Scientist: The binder covers an exposed strand, its adjoining loop and a neighbouring helix on a putative bacterial 2-hydroxyacid dehydrogenase.

The target is: MKIIANYGAGFNNIDVAAASARKIPVTNTPLVSTNATADLTWGLILAISRRIVEGDKNTRAGKFTGWAPLYHLGVEVTGKTLGIIGMGNIGKAVARRAKGFEMPIIYYSRTRLSPEEEKELNAEYRELDAVIRDADFLTFHLSYHPSLRHMIGAKELASMKKTAFLINAARGPLVDEQALLEALRNKTIAGAGLDVYEFEPAVTKGLEELDNVVLCPHLGNATIETRDQMADIAARNIVNVLKGERPISCVNPQIYE

The starting 63-residue minibinder is: MLIIDAEIHLDDNYSDDDLRDIARQIKRYLREYIYEDFGLDFDGDDYEERLKFKQPNGDVKNF

In silico complex, binder last:
């Protein structure tokens, strides 16, 4: 019995056609990281808006004096517009969390949500250009396709509010990272929170020198709960193939027809 | 003898310690479900596991 089991949702590095020609099942672990990635997204939003990483670094360095109420001013998230690009499971989870922060939501997705879903999420559909222009916090939660490479470049960054923040916990190549570096350096936008990078594990040189960016090392699904579920699903997929059954999450289900 | 031959493709380049933890978690569930569904016991040598852990950088580890 042979199986190719992906530990994670993405299978871009697997030659699915070659596996299918050999009748080898290819599986993945989809949807397990919805809550973990949504939580990390909010961690990035709060960390950049309130300058938490900067504050932690300075306090550990002994630079806290106790008398700097106008030093290290952040911005409140309450009442600010959350712009969501991509309204799948993760985007919806991010939107649900926004209620606790009293943030109006504007969003773009290829397929507009039903009026019922929009009402439940308190989310307003806008065209992509309008979401980019009008968001105070712009976040991405869409599947990557090569046609989306650099969907946010210098032109898009320049169209954002000068006070806006860009949050990326989806895929690095969605954003032209050199253009982002220049935008952050020149204060074209206020800041960014990044969990992903265009050329991982490389981070565009210069980003590490900026105070207005939070840099995380691809932690979107790095929780105890998510990793346990990924292991469970991987094992279940293997056992289902052993039983002569379709795996729970088969990428190439046509081999069973 | 039953042989389970699986390639497990990872989502990151893990340290050896982290990869060993991932492998242990997968093996624990796998052995539980095989016992439940087939009555086969890994500790009794009722089957063989051939698990390959392939990292994005191309490294392959066996555990």

Colleague: All structures and binding effects here are computed, not measured. The binder's first strand pairs with the target's strand, while helix lies against helix. Substituted residues are always the binder's, and the partners they touch are the target's.

Scientist: Ile8 grazes Ala5 and Tyr7, while Tyr33 hydrogen-bonds to Asp232 and Arg236. What would you expect from I8Y+Y33W?

Colleague: Expect much weaker binding. Tyr8 reaches Ala234, while Trp33 loses the Arg236 hydrogen bond and Ala235 packing. Either larger side chain may fit poorly.

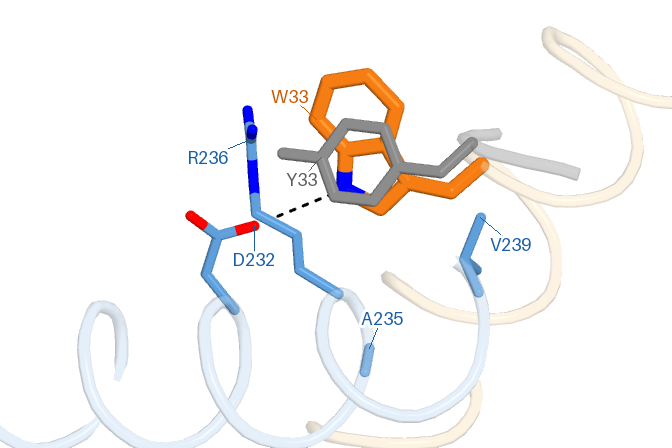
Y33W near target Asp232 and Arg236, with the old side chain gray, the new orange and target residues blue. In every panel, a dashed line is a polar contact in that particular model; only those that persist from model to model count as bonds in the text.

Scientist: Glu7 forms a salt bridge with Lys2, Ile22 touches Tyr7, and Tyr33 bonds to Asp232 and Arg236. Would E7R+I22V+Y33M bind better or worse than the parent sequence?

Colleague: Worse, by prediction. Val22 keeps its contact, but the salt bridge and both tyrosine hydrogen bonds vanish, plausibly explaining the decline.

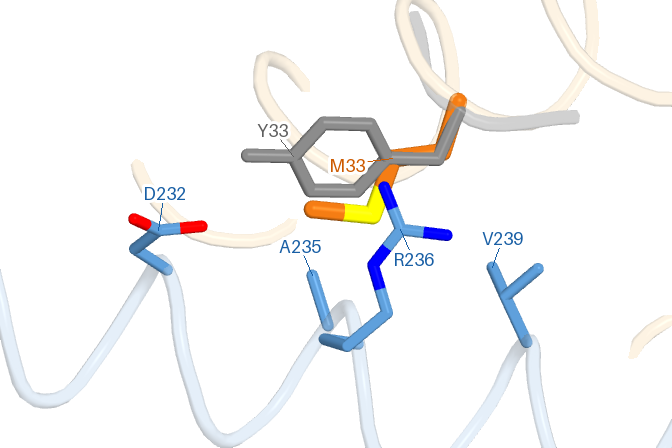
Y33M near target Asp232 and Arg236.

Scientist: His9 rests against Ile4, Asn6 and Ile14, and Leu10 against Tyr7. Is H9S+L10F deleterious?

Colleague: No, it is predicted to be advantageous and becomes the parent sequence. Ser9 hydrogen-bonds to Asn6, while Phe10 meets Tyr7 and bonds through its backbone to Asn13. The added bonds, aromatic packing or both may help.

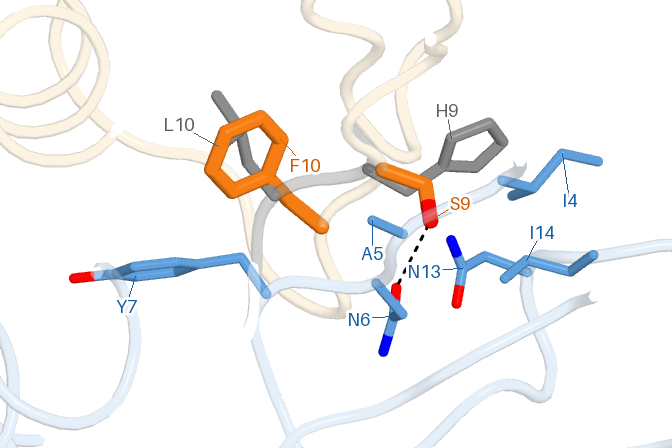
H9S+L10F near target Asn6, Tyr7 and Asn13.

Scientist: Leu30 contacts Ile238, and Ile34 contacts Val239. Would L30R+I34V disrupt binding?

Colleague: Yes, severely, in the model. Both replacements only skim the target helix, and arginine's charge probably suits this nonpolar patch poorly.

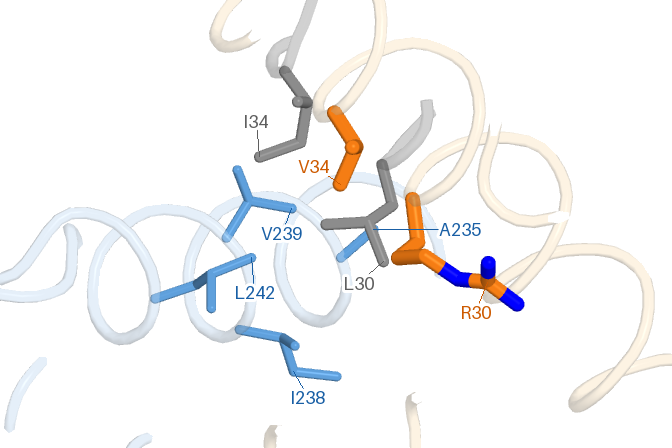
L30R+I34V near target Ile238 and Val239.

Scientist: Gln25 brushes Asp228, Tyr29 hydrogen-bonds to it, and Ile34 touches Val239. Should Q25N+Y29D+I34Y go into affinity maturation?

Colleague: No, it greatly undermines predicted binding. Asn25 stays peripheral and Tyr34 retains Val239, but Asp29 loses Asp228 and sits beside Asp232, suggesting charge repulsion.

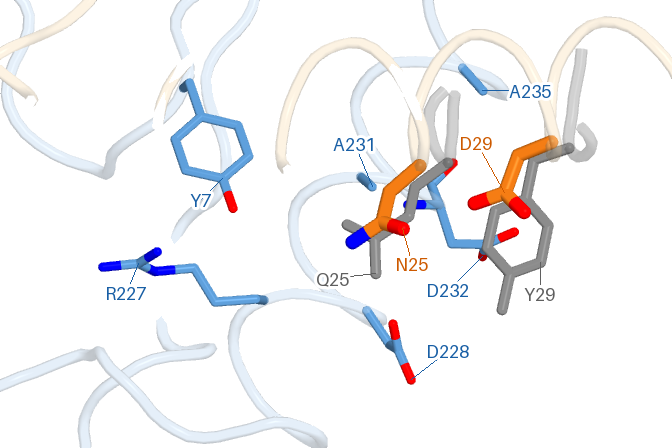
Q25N+Y29D near target Asp228 and Asp232.

Scientist: Glu7 pairs with the target strand, Asp11 bonds to Gly10, and Ile26 touches Ala231. How would you describe the impact of E7Q+D11S+I26Y?

Colleague: Strongly negative, as modelled. Gln7 preserves the pairing, Ser11 loses Gly10, and Tyr26 extends to Ala234. A loosened loop or crowding between helices could be responsible.

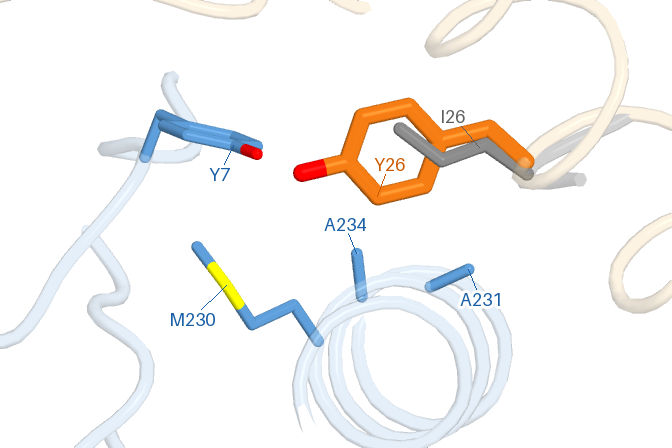
I26Y near target Ala231 and Ala234.

Scientist: Ala6 touches Ile238, and Phe38 covers Leu242 and Lys243. What would you expect from A6I+F38N?

Colleague: Expect weaker binding. Ile6 still meets Ile238, but Asn38 has no lasting contact, so losing the ring's packing is a likely cost.

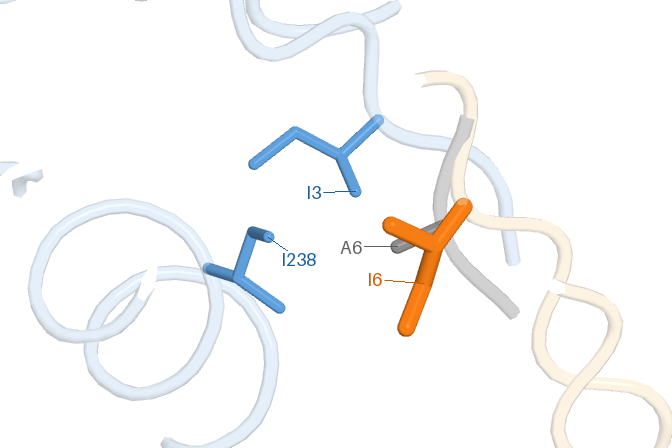
A6I near target Ile3 and Ile238.

Scientist: Ile8 grazes Ile238, Ile22 touches Tyr7, and Tyr33 bonds to Asp232. Would I8V+I22L+Y33R bind better or worse?

Colleague: Far worse, by prediction. Val8 and Leu22 make much the same contacts. Arg33 forms a salt bridge with Asp232, but lost packing and repulsion from Arg236 may outweigh it.

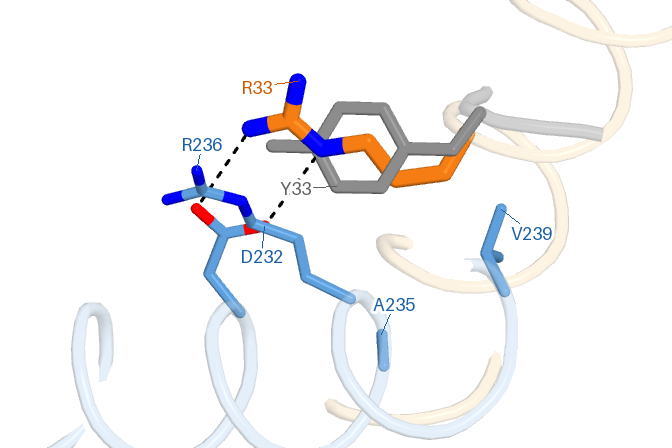
Y33R near target Asp232 and Arg236.

Scientist: Asp11 bonds to Gly10, and Tyr29 to Asp228. Is D11E+Y29K deleterious?

Colleague: No, it is predicted to be neutral, so the parent sequence stays. Glu11 adds bonds to the target backbone and a salt bridge with Arg171, while Lys29 pairs with Asp228 and Asp232. Losses elsewhere, including binder Arg28's bridge to Asp228, may offset these gains.

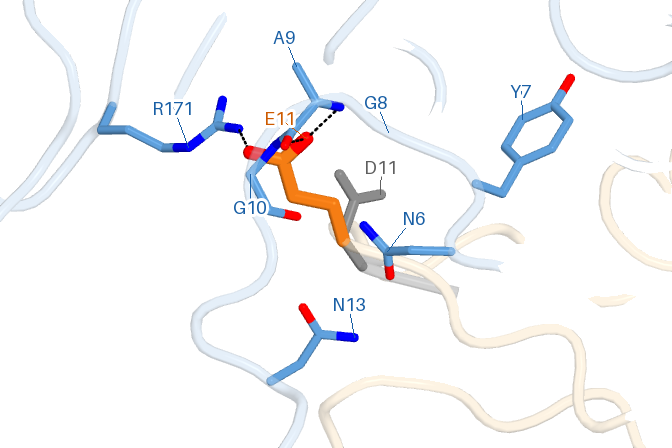
D11E near target Ala9, Gly10 and Arg171.

Scientist: Asp5 pairs with Ile3, Ser9 bonds to Asn6, and Tyr33 to Asp232. Would D5Q+S9N+Y33M disrupt binding?

Colleague: Yes, modelled binding weakens. Gln5 pairs with Met1 instead, and Asn9 adds a bond to Asn13. Met33 again loses the Asp232 hydrogen bond, a possible cause.

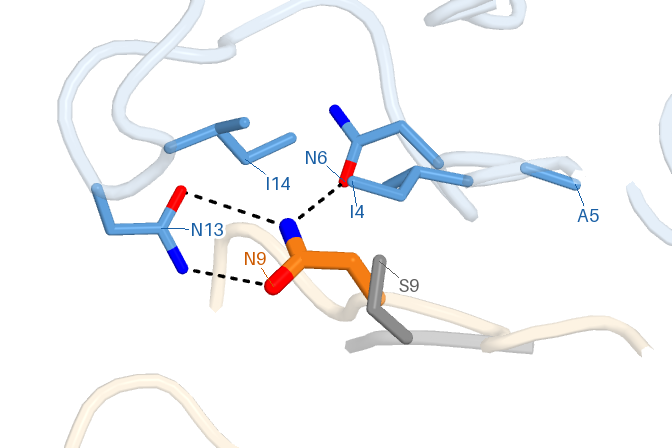
S9N near target Asn6 and Asn13.

Scientist: Binder Ile4 touches Leu242, Asp11 bonds to Gly10, and Tyr29 to Asp228. Should I4V+D11E+Y29K go into affinity maturation?

Colleague: Yes, it boosts predicted binding and becomes the parent sequence. Glu11 bonds to the backbone of Tyr7, Ala9 and Gly10, and Lys29 bridges both aspartates. That pair alone looks neutral, so I4V appears to tip the balance. Val4 still touches Leu242, and its contacts don't explain why.

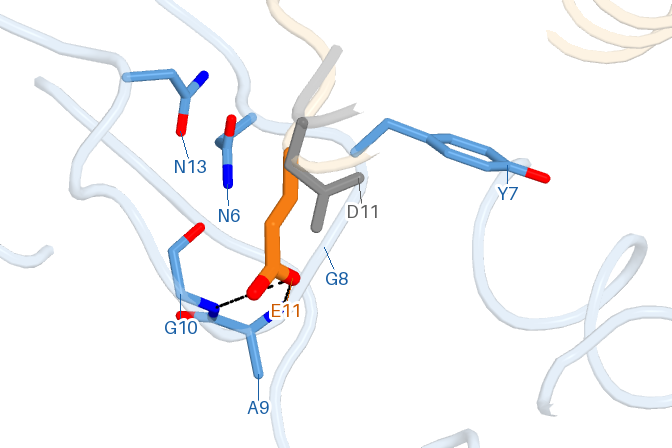
D11E near target Tyr7, Ala9 and Gly10.

Scientist: Val4 meets Leu242, while Phe10 and Ile22 lie against Tyr7. What is the impact of V4N+F10T+I22H?

Colleague: Strongly negative, as computed. His22 hydrogen-bonds to Tyr7, but Asn4 and Thr10 lose their packing. These sites probably need nonpolar cover.

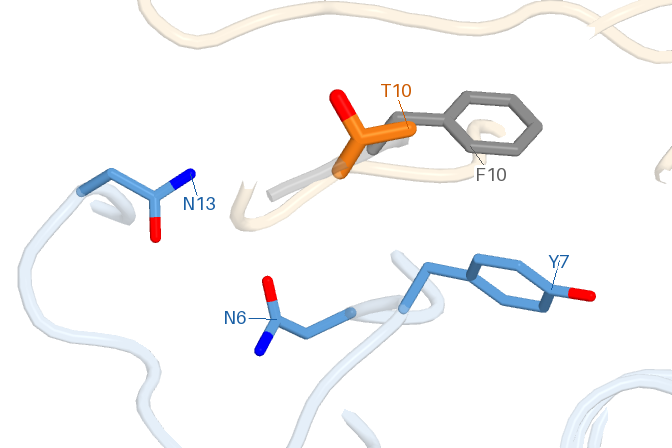
F10T near target Tyr7 and Asn13.

Scientist: Asp5 pairs with Ile3, Lys29 bridges Asp228 and Asp232, and Leu30 touches Ile238. What would you expect from D5E+K29E+L30K?

Colleague: Expect much weaker binding. Glu5 loses its backbone pairing, Glu29 faces a like charge in Asp232, and Lys30 brings charge against Ala235 and Ile238. Each could contribute.

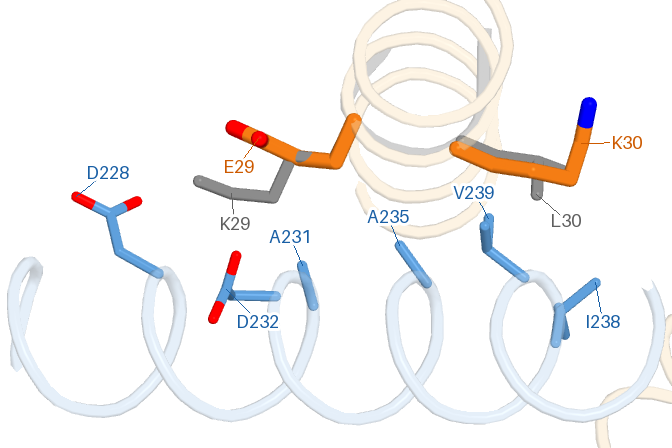
K29E+L30K near target Asp228, Asp232 and Ile238.

Scientist: Ser9 now bonds to Asn13, and Phe10 touches Tyr7. Would S9L+F10S bind better or worse than the parent sequence?

Colleague: Worse, in the model. Leu9 gains packing on target Ile4 but drops the Asn13 bond, and Ser10 loses Tyr7. The losses apparently dominate.

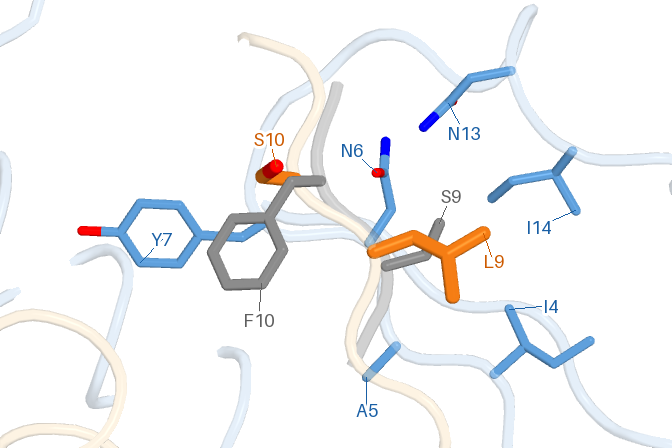
S9L+F10S near target Ile4, Tyr7 and Asn13.

Scientist: Glu7 pairs with Ile3 and Ala5, Glu11 bonds to the target loop, and Ile22 touches Tyr7 and Arg227. Is E7I+E11K+I22Y deleterious?

Colleague: Yes, according to the prediction. Ile7 adds packing and Tyr22 bonds to Arg227, but this may not repay Lys11's lost hydrogen bonds and Tyr22's departure from Tyr7.

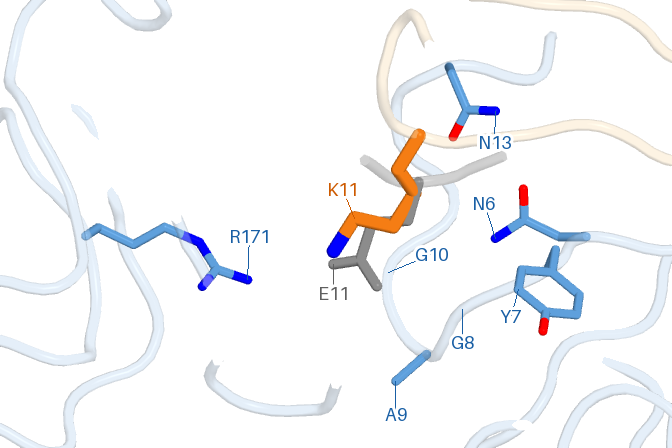
E11K near target Ala9, Gly10 and Arg171.

Scientist: Tyr14 and Ile22 both contact Tyr7 and Arg227, and Leu30 touches Ile238. Would Y14S+I22Y+L30M disrupt binding?

Colleague: Yes, predicted binding falls. Met30 retains Ile238, but Ser14 disengages and Tyr22 keeps only Arg227. Uncovering target Tyr7 is a plausible reason.

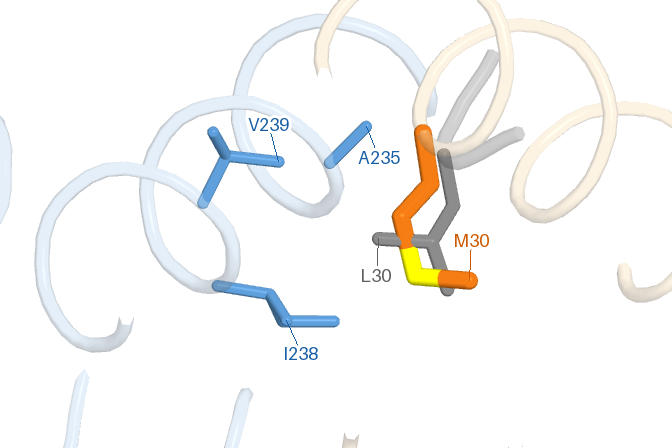
L30M near target Ala235 and Ile238.

Scientist: Asp5 pairs with Ile3, Phe10 touches Tyr7, and Asp12 brushes His218 and Asn221. Should D5E+F10L+D12E go forward from this round?

Colleague: No, it undermines modelled binding. Leu10 retains Tyr7 and Glu12 stays marginal, but binder Glu5 and Glu11 lose bonds to the target backbone. Those losses or the missing ring may matter.

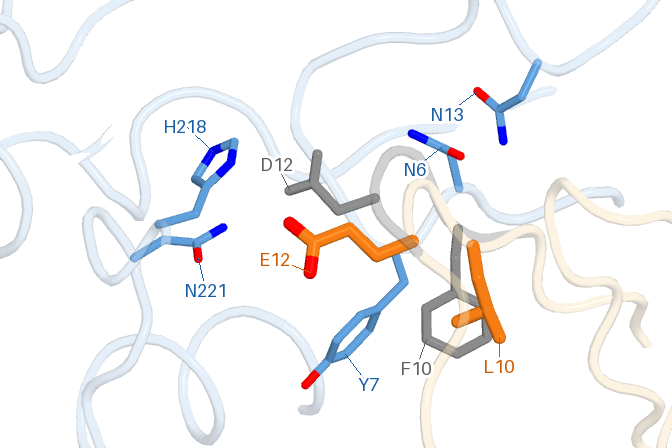
F10L+D12E near target Tyr7, Asn13 and His218.

Scientist: Asp16 has no lasting target contact, Leu30 touches Ile238, and Ile34 grazes Val239 and Leu242. How would you describe the impact of D16P+L30I+I34V?

Colleague: Positive, by prediction, and all three are kept. Ile30 contacts both Ala235 and Ile238, Val34 skims Val239, and Pro16 stays off the target. Ile30 may fit more snugly, or proline may steady the start of the binder helix, but neither effect is isolated.

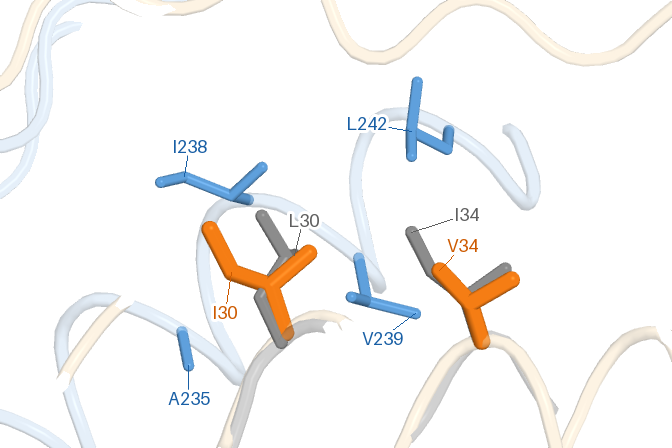
L30I+I34V near target Ala235, Ile238 and Val239.

Scientist: Which design is best overall?

Colleague: The one carrying I4V+H9S+L10F+D11E+D16P+Y29K+L30I+I34V, predicted to be far better than the start: MLIVDAEISFEDNYSPDDLRDIARQIKRKIREYVYEDFGLDFDGDDYEERLKFKQPNGDVKNF

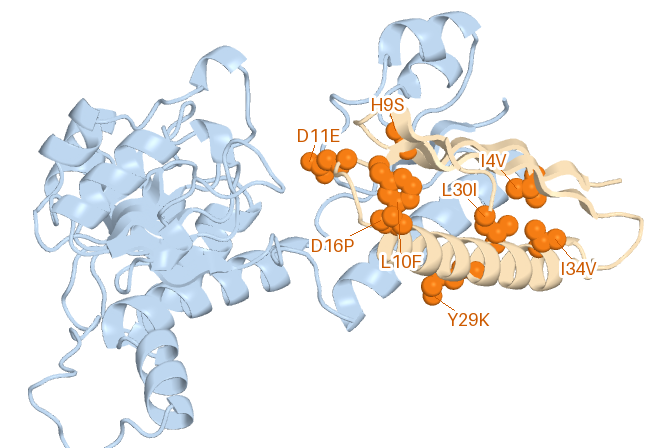
The final complex, with the target pale blue, the binder pale orange and substituted side chains as orange spheres.

Scientist: What does this target want from a binder?

Colleague: Substitutions come in groups here, so individual preferences are inferences. The predictions favor a binder strand paired with target Ile3, Ala5 and Tyr7, carrying small, polar Ser9 and followed by Glu11 to hydrogen-bond with the target loop. They favor surrounding target Tyr7 with the binder's aromatic Phe10 and Tyr14 and aliphatic Ile22 and Ile26.

Along the target helix, they favor binder Val4, Ala6, Ile8, Ile30 and Phe38 over the nonpolar patch around Ile238 and Leu242, with Tyr33 both packing and bonding to Asp232. Binder Lys29 complements the target's aspartates, though it is not clearly better than tyrosine. On the binder, the predictions argue against acids at 29, positive charge at 30, small polar residues at 4, 10, 14 or 38, and replacing Tyr33 with tryptophan, methionine or arginine.